# A minibinder for bacterial phosphoserine phosphatase, swap by swap

Our target is a bacterial phosphoserine phosphatase, with this sequence: MSSRVILVSDDRSSLRSPGTLLWPDAAGMRGIHTGEWAAHIFEYAISFEGNMTQVRELAATNGVGVLHPHGTLATEPPGLIVCDVDSTVTRTEAIDLLAECAGKADEVREVTARAMAGELDFAESLRARVKCLEGLHIGAFEEARKATVVTPGAAELVASAHEIGAAVGLVSGGFTALVDPLAEQIGADFAASNELEIVDGHLTGRVVGDIVDRAAKATWLGRWALECGVDLERTIALGDGANDLDMFAIAGLPIAFCAKAVAVEAARNTIRCERIDAVRAVWAQ

Our starting design is a minibinder of 64 residues: MEIKEKRVKVLIKMLGDDEPKEYDETATGYYNLDGNLLAVMPDFADTDIDLDDEPFRVKLLGIL

Co-folded model of the target and the binder:
Amino acid sequence: MSSRVILVSDDRSSLRSPGTLLWPDAAGMRGIHTGEWAAHIFEYAISFEGNMTQVRELAATNGVGVLHPHGTLATEPPGLIVCDVDSTVTRTEAIDLLAECAGKADEVREVTARAMAGELDFAESLRARVKCLEGLHIGAFEEARKATVVTPGAAELVASAHEIGAAVGLVSGGFTALVDPLAEQIGADFAASNELEIVDGHLTGRVVGDIVDRAAKATWLGRWALECGVDLERTIALGDGANDLDMFAIAGLPIAFCAKAVAVEAARNTIRCERIDAVRAVWAQ
Amino acid sequence: MEIKEKRVKVLIKMLGDDEPKEYDETATGYYNLDGNLLAVMPDFADTDIDLDDEPFRVKLLGIL
């Protein structure tokens, strides 16, 4: 049985130092060099027998991502890749931008203050903040859409996944009015996020259905895997925070993407450069 | 590596352009297996805060 350890960076020279821990025992090494990012793929006849903790620590010190596919993904390509797009403050900024457009910024701040005082849980807080947007015309979504940051390489990731017959899903605690156009733009196969109720071109102040929370992200990954006929072992999950831990727990390869400490610790697999398409190093030939 | 989750009480200090604000909060604390607290998520939020993540400073007040 063969295995791989993959180093990824947007600065090729940074790959050298952690590579010194991988090179002596490798049966082979391949390079990927896109001009935007680089990867070194170290191949082992059976397994890497060295200290992966030491590899990950040295890589992190050099700003280098480490991908170590195991199980089915050690030798087979993925069938589904799910990305959490809530990796930025953009979702929170989007609701604040919408509140400003509605002239409701003070009301939203008051709801936030109540939540911080312990009066509201997350779902209550979100529903109360959305309630402040009652009456807002959907034309405000264009401004919010401009504030939404699309991670570099998203379209390239989707194209690369499709070349191997894999589907791509986007899961988000943000809003369908922002996420669905992004999914269409990059060619993603699935999307799930919070739907703001709209009647006659205006927000009603309500969220349709259940809130997309940590548990919901895992549920959507599982549902999309089932729809695609893909075992969970052949799924990749990309995320950046504690809200992705349930999704990480069920995915075949969880990856912390430019992530907070909790996500890095839980996933162990990392991409540390701002190129989400670097994940294609997992299935590179 | 597993993440252990514990209910905690924390003081969160927000450093910003204006005067800092402080909050006593119940939260989920995320610990590594060595027992180190990595981050907290206040009950009202959907975003975790690393212990030294700007603009925040987080102090553990107790495990609940």

Let's walk around the site. On one side, the target presents a largely nonpolar patch: Ala115, Met116 and Phe122. On another, its Ala242, Leu245, Val262 and Ala266 offer small and medium hydrophobic side chains, bordered by the charged Arg214, Lys260, Glu265 and Arg268. The binder meets these surfaces with three strands, its amino terminus and an aspartate-rich loop that hydrogen bonds to the target's backbone.

Every structure and outcome here comes from computation, with nothing measured. We compare each trial with the parent sequence, meaning the best design up to that point.

## The amino terminus

Trial 1 makes two swaps in the binder, glutamate 2 to tryptophan and aspartate 24 to glutamate, and predicted affinity is higher. Glu2 has no lasting contact with the target, whereas Trp2 lies against the target's Ala266 and Arg268. An indole ring can cover both a methyl group and the flat face of an arginine, so that is a plausible source of the gain. Position 24 only gives up a faint contact with the target's Met116, though this trial cannot separate the two swaps. Elsewhere, the binder's Ile3 reaches the target's Val262, and the binder's Glu25 leaves Met116. Both swaps enter the parent sequence.

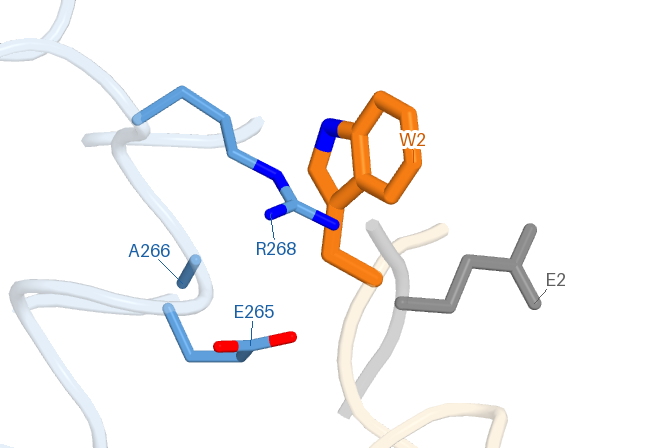
Glutamate 2 to tryptophan, with the old side chain in gray, the new one in orange, and the target's Glu265, Ala266 and Arg268 in blue. Each close-up shows one of several predicted models, with close polar atoms joined by dashes; a bond that most other predictions lack is treated as absent in the text.

## The acidic loop and the second strand

Trial 2 changes alanine 45 to aspartate and scores far below the parent sequence. Ala45 only grazes the target's Phe122, and the variant cannot be placed reliably on the target, so we have no new contacts to read. The swap adds charge to an already acidic loop, but that one light contact does not explain so large a drop.

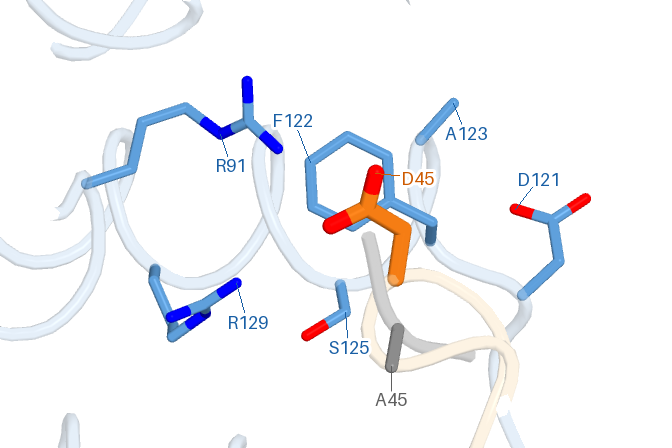
Alanine 45 to aspartate, overlaid on the parent's pose, near the target's Arg91, Asp121, Phe122, Ser125 and Arg129.

In trial 3, aspartate 48 to phenylalanine is computed to be strongly unfavorable. The binder's Asp48 sits against the target's Gly241 and Ala242 and hydrogen bonds to the backbone of Ala242. A phenyl ring cannot make that bond and needs much more room, which may be why no dependable binding mode emerges.

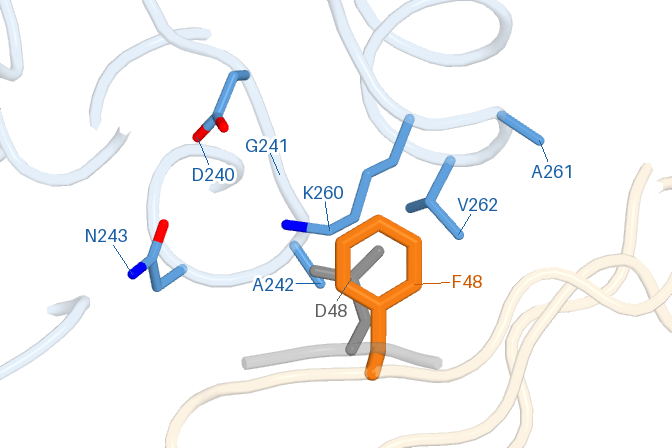
Aspartate 48 to phenylalanine, overlaid on the parent's pose, among the target's Gly241, Ala242, Asn243 and Lys260.

Trial 4 combines tyrosine 30 to phenylalanine with alanine 45 to aspartate, and it comes out far behind in the prediction. In the parent, the binder's Tyr30 extends from the second strand onto the target's Ala242, Leu245 and Val262, while its Ala45 skims the target's Phe122. The variant's placement is uncertain. Since Asp45 alone produces a large drop on this same parent, we learn little about Phe30.

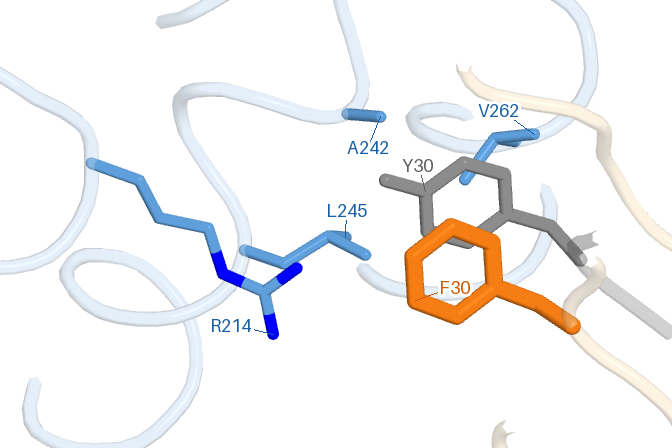
Tyrosine 30 to phenylalanine, overlaid on the parent's pose, facing the target's Arg214, Ala242, Leu245 and Val262.

Trial 5, tyrosine 23 to arginine, is predicted to destabilize the complex severely. The binder's Tyr23, also on the second strand, rests on the target's Met116 and Ala117. Aromatic rings pair well with methionine, and a flexible, charged arginine is probably a poor cover for that nonpolar spot. The model finds no convincing arrangement for this variant.

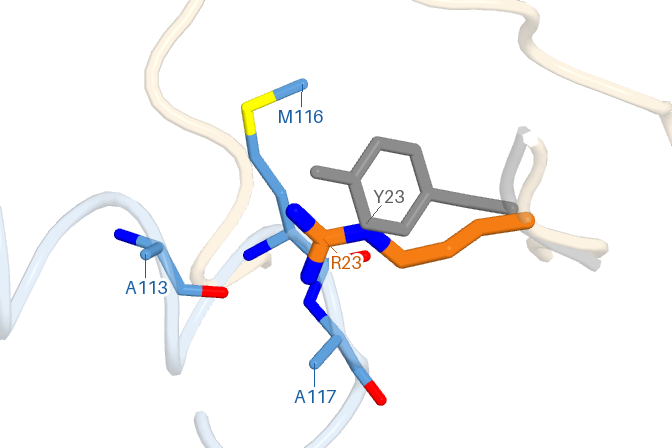
Tyrosine 23 to arginine, overlaid on the parent's pose, beside the target's Ala113, Met116 and Ala117.

With tyrosine 30 to isoleucine and aspartate 48 to tryptophan, trial 6 has much lower predicted affinity. The first swap takes the ring away from the target's Ala242, Leu245 and Val262. The second removes the side chain that hydrogen bonds to Ala242, and the resulting complex is too uncertain to interpret. Trial 3 suggests that a bulky ring at position 48 could be enough to do this, but Ile30 may contribute. Our parent sequence is still the one from trial 1.

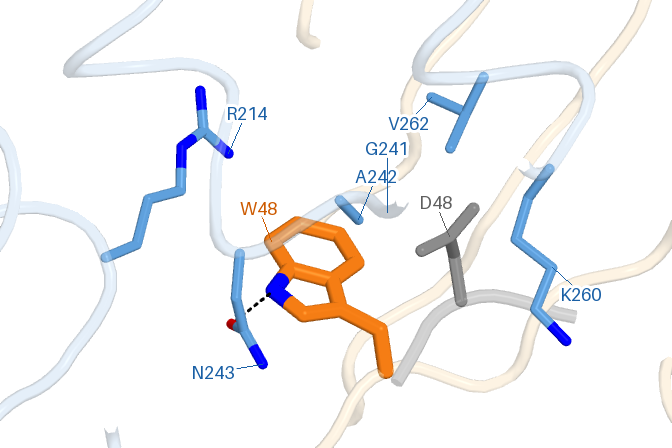
Aspartate 48 to tryptophan, with the target's Arg214, Gly241, Ala242, Asn243, Lys260 and Val262.

Trial 7 pairs tyrosine 30 to phenylalanine with asparagine 36 to lysine, and it scores above the parent sequence. Phe30 keeps the tyrosine's contacts with the target's Ala242, Leu245 and Val262 and also meets Arg214, so the hydroxyl appears dispensable. Position 36, in a binder loop, makes no persistent contact as either residue. Lysine does make this acidic binder less negative, and we cannot say which swap earns the gain.

The rest of the interface shifts too. The binder's Ile3, Glu25 and Ala39 pick up the target's Leu245, Met116 and Val262, respectively, while its Met41 and Phe44 lose touch with the target's Ala242 and Asp121. We carry both swaps forward.

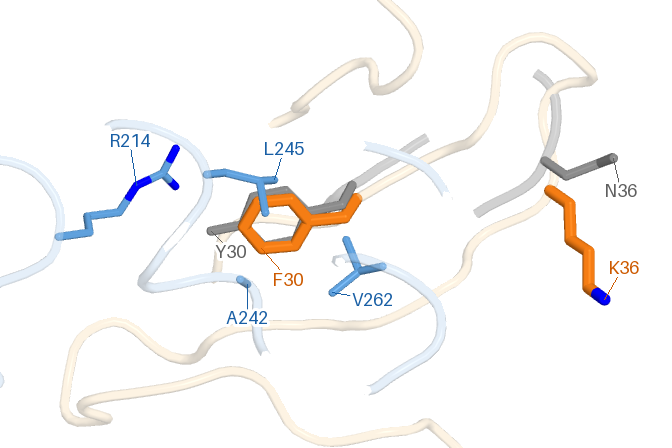
Tyrosine 30 to phenylalanine and asparagine 36 to lysine, with the target's Arg214, Ala242, Leu245 and Val262.

## Around the target's Met116 and Val262

In trial 8, leucine 38 to proline and phenylalanine 44 to tryptophan are together computed to be highly unfavorable. The binder's Leu38, on the third strand, touches the target's Val262 and Glu265, and its loop residue Phe44 covers the target's Ala115 and Met116. We get no trustworthy geometry for the variant. Proline removes a backbone hydrogen bond donor and may disrupt the strand, while tryptophan may be too large for its place. Either could be responsible.

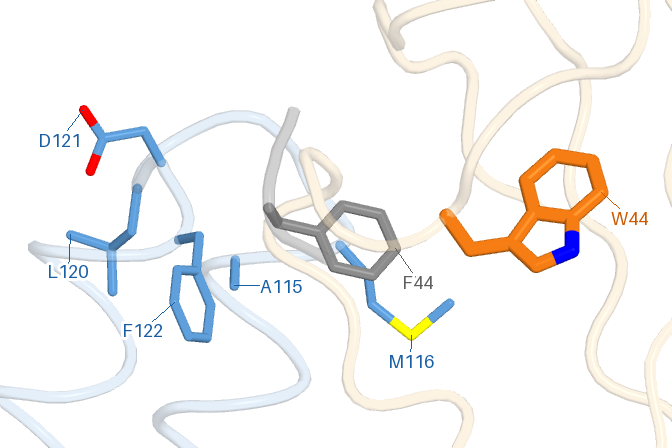
Phenylalanine 44 to tryptophan, overlaid on the parent's pose, near the target's Ala115, Met116, Leu120, Asp121 and Phe122.

Trial 9 turns glutamate 25 to arginine, and predicted affinity is far lower. Glu25 lies on the binder's second strand against the target's Met116, and with arginine the binder has no well-defined position. Reversing the charge may disturb the binder itself or its approach to the target. With no salt bridge to the target at stake, the contacts leave the reason open.

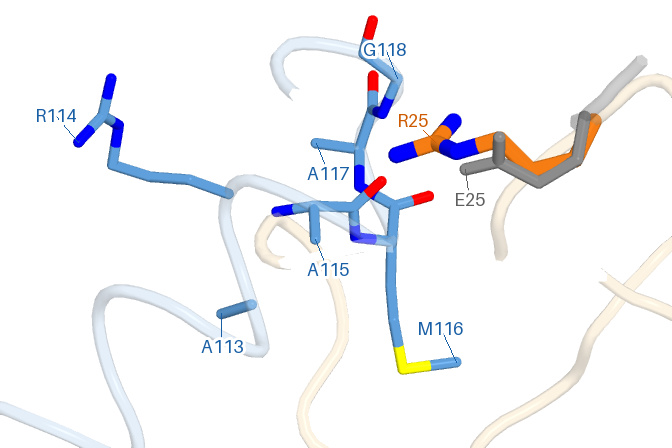
Glutamate 25 to arginine, overlaid on the parent's pose, beside the target's stretch from Ala113 to Gly118, including Arg114 and Met116.

For trial 10 we have methionine 14 to isoleucine and leucine 38 to phenylalanine, a pair that falls far behind in the prediction. The binder's Met14 reaches from the first strand to the target's Met116, and its Leu38 lies against the target's Val262 and Glu265. Both replacements are hydrophobic, yet no reliable complex results. Shape may therefore matter at one or both positions: isoleucine branches close to the backbone, and phenylalanine is bulkier than leucine.

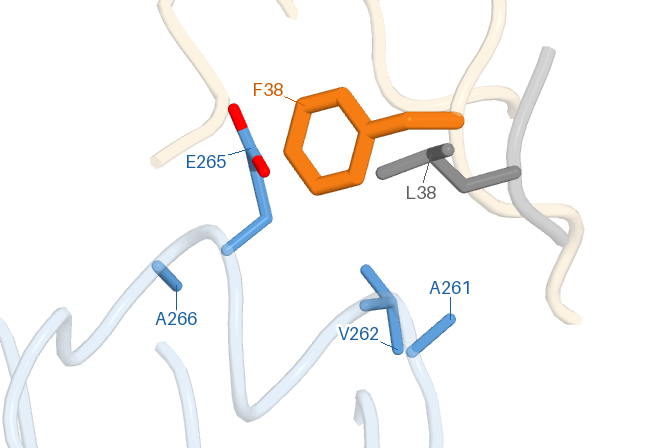
Leucine 38 to phenylalanine, overlaid on the parent's pose, facing the target's Ala261, Val262, Glu265 and Ala266.

## The charged border

Trial 11, tryptophan 2 to threonine, scores below the parent sequence. The binder's Trp2 spreads across the target's Glu265, Ala266 and Arg268. Thr2 trades all of that for a hydrogen bond to the backbone of Glu265. Because this swap comes alone, we can infer that broad coverage is probably worth more here than a small polar contact. Tryptophan stays.

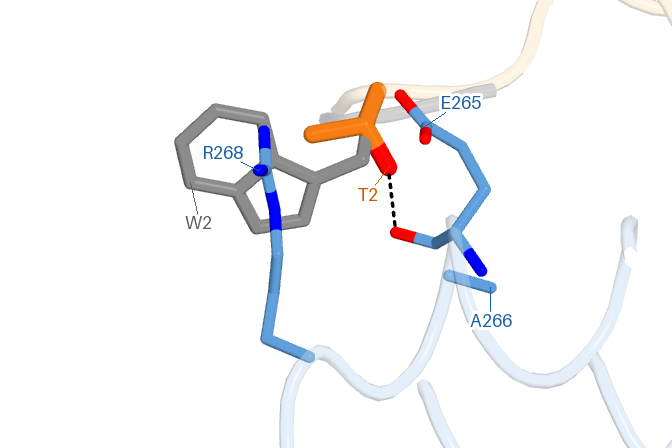
Tryptophan 2 to threonine, with the target's Glu265, Ala266 and Arg268.

Trial 12 takes glutamate 5 to tyrosine and threonine 47 to glutamine, and is predicted to destabilize the complex. Glu5, on the binder's first strand, forms a salt bridge with the target's Arg214. Tyr5 instead leans on the target's Leu245 and hydrogen bonds to Asp246. In the binder's loop, Thr47 brushes the target's Gly241, Ala242, Asn243 and Lys260, and Gln47 is just as lightly engaged, with Asp86, Asn243 and Lys260.

The binder's Met41 gains contact with the target's Ala242 and Asn243, while the binder's Asp46 comes near the similarly charged Asp86. The lost salt bridge is a likely cost, although the swaps are not tested apart. Neither is kept.

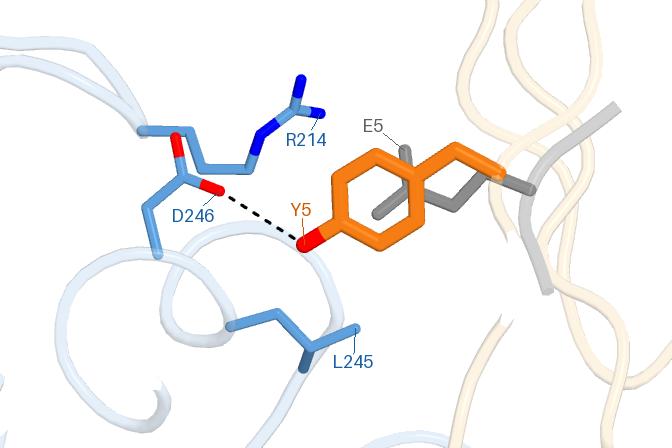
Glutamate 5 to tyrosine, with the target's Arg214, Leu245 and Asp246.

## The loop beside the target's Phe122

Trial 13 brings tyrosine 23 to leucine together with aspartate 46 to isoleucine, and predicted affinity is much lower. In this parent, the binder's Tyr23 covers the target's Met116. The binder's Asp46 rests against the target's Arg91 and Phe122, forms a salt bridge with Arg91, and hydrogen bonds through its backbone to Asn243. The variant cannot be positioned with any certainty. Losing the ring, the charge or both could account for that.

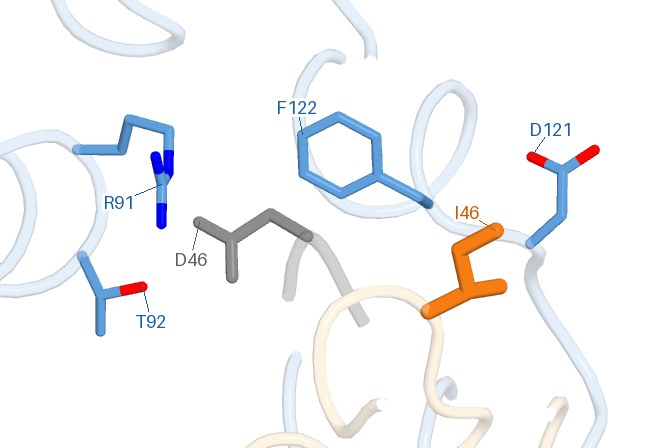
Aspartate 46 to isoleucine, overlaid on the parent's pose, near the target's Arg91, Thr92, Asp121 and Phe122.

Trial 14 applies alanine 45 to aspartate to the parent sequence from trial 7, and it comes out ahead in the prediction. Like alanine, Asp45 only grazes the target's Phe122. Around it, the binder's Phe44 gains a backbone hydrogen bond to the target's Ser125, its Asp46 approaches the target's negatively charged Asp86, and its Asp48 leaves the target's Gly241. The loop may be settling differently, and we keep the swap.

Notice that this sequence differs from the one in trial 4 only by Lys36. The effect of Asp45 evidently depends on its background. Perhaps the lysine offsets the added negative charge, but the contacts do not explain the reversal.

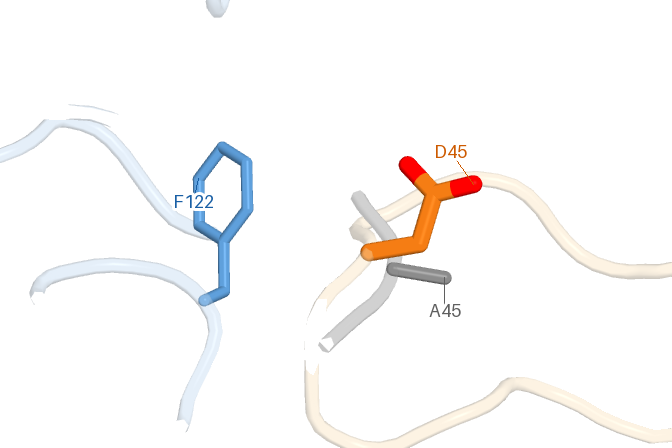
Alanine 45 to aspartate, beside the target's Phe122.

## The whole interface

The best design overall is the one from trial 14, which scores far above the start in the prediction and carries Trp2, Glu24, Phe30, Lys36 and Asp45.

Here is its sequence: MWIKEKRVKVLIKMLGDDEPKEYEETATGFYNLDGKLLAVMPDFDDTDIDLDDEPFRVKLLGIL

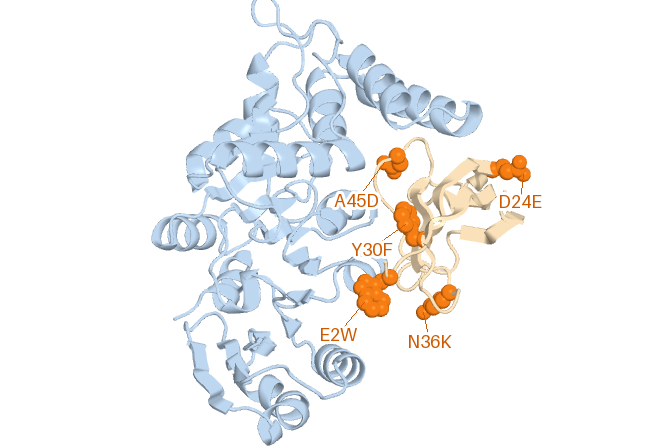
The whole final complex, with the target in pale blue, the binder in pale orange, and the side chains that differ from the start as orange spheres.

So what does this target want from a binder? Around the target's Met116, the predictions favor keeping the binder's aromatic Tyr23 and its Glu25, alongside Met14 and Phe44, whose replacements appear only in pairs. Across the target's Ala242, Leu245, Val262 and Glu265, they favor a ring at binder position 30, accompanied by the aliphatic Ile3 and Leu38. At binder position 2, they prefer a broad aromatic side chain that reaches the target's Arg268.

The favored polar contacts come largely from acidic residues. The binder's Glu5 pairs with the target's Arg214, and its Asp48 bonds to the backbone of the target's Ala242 and, in the final model, pairs with Lys260. The binder's Asp43, Asp46 and Asp50 add hydrogen bonds to the target's Phe122, Asn243 and Ala261.

The predictions argue against a bulky ring at binder position 48, arginine at 23 or 25, and threonine at 2. With less certainty, because the swaps come paired, they also disfavor proline or phenylalanine at 38 and the loss of the acid at 5 or 46. They favor aspartate at 45 only in the design that also holds Phe30 and Lys36, so judge each swap within the sequence that carries it.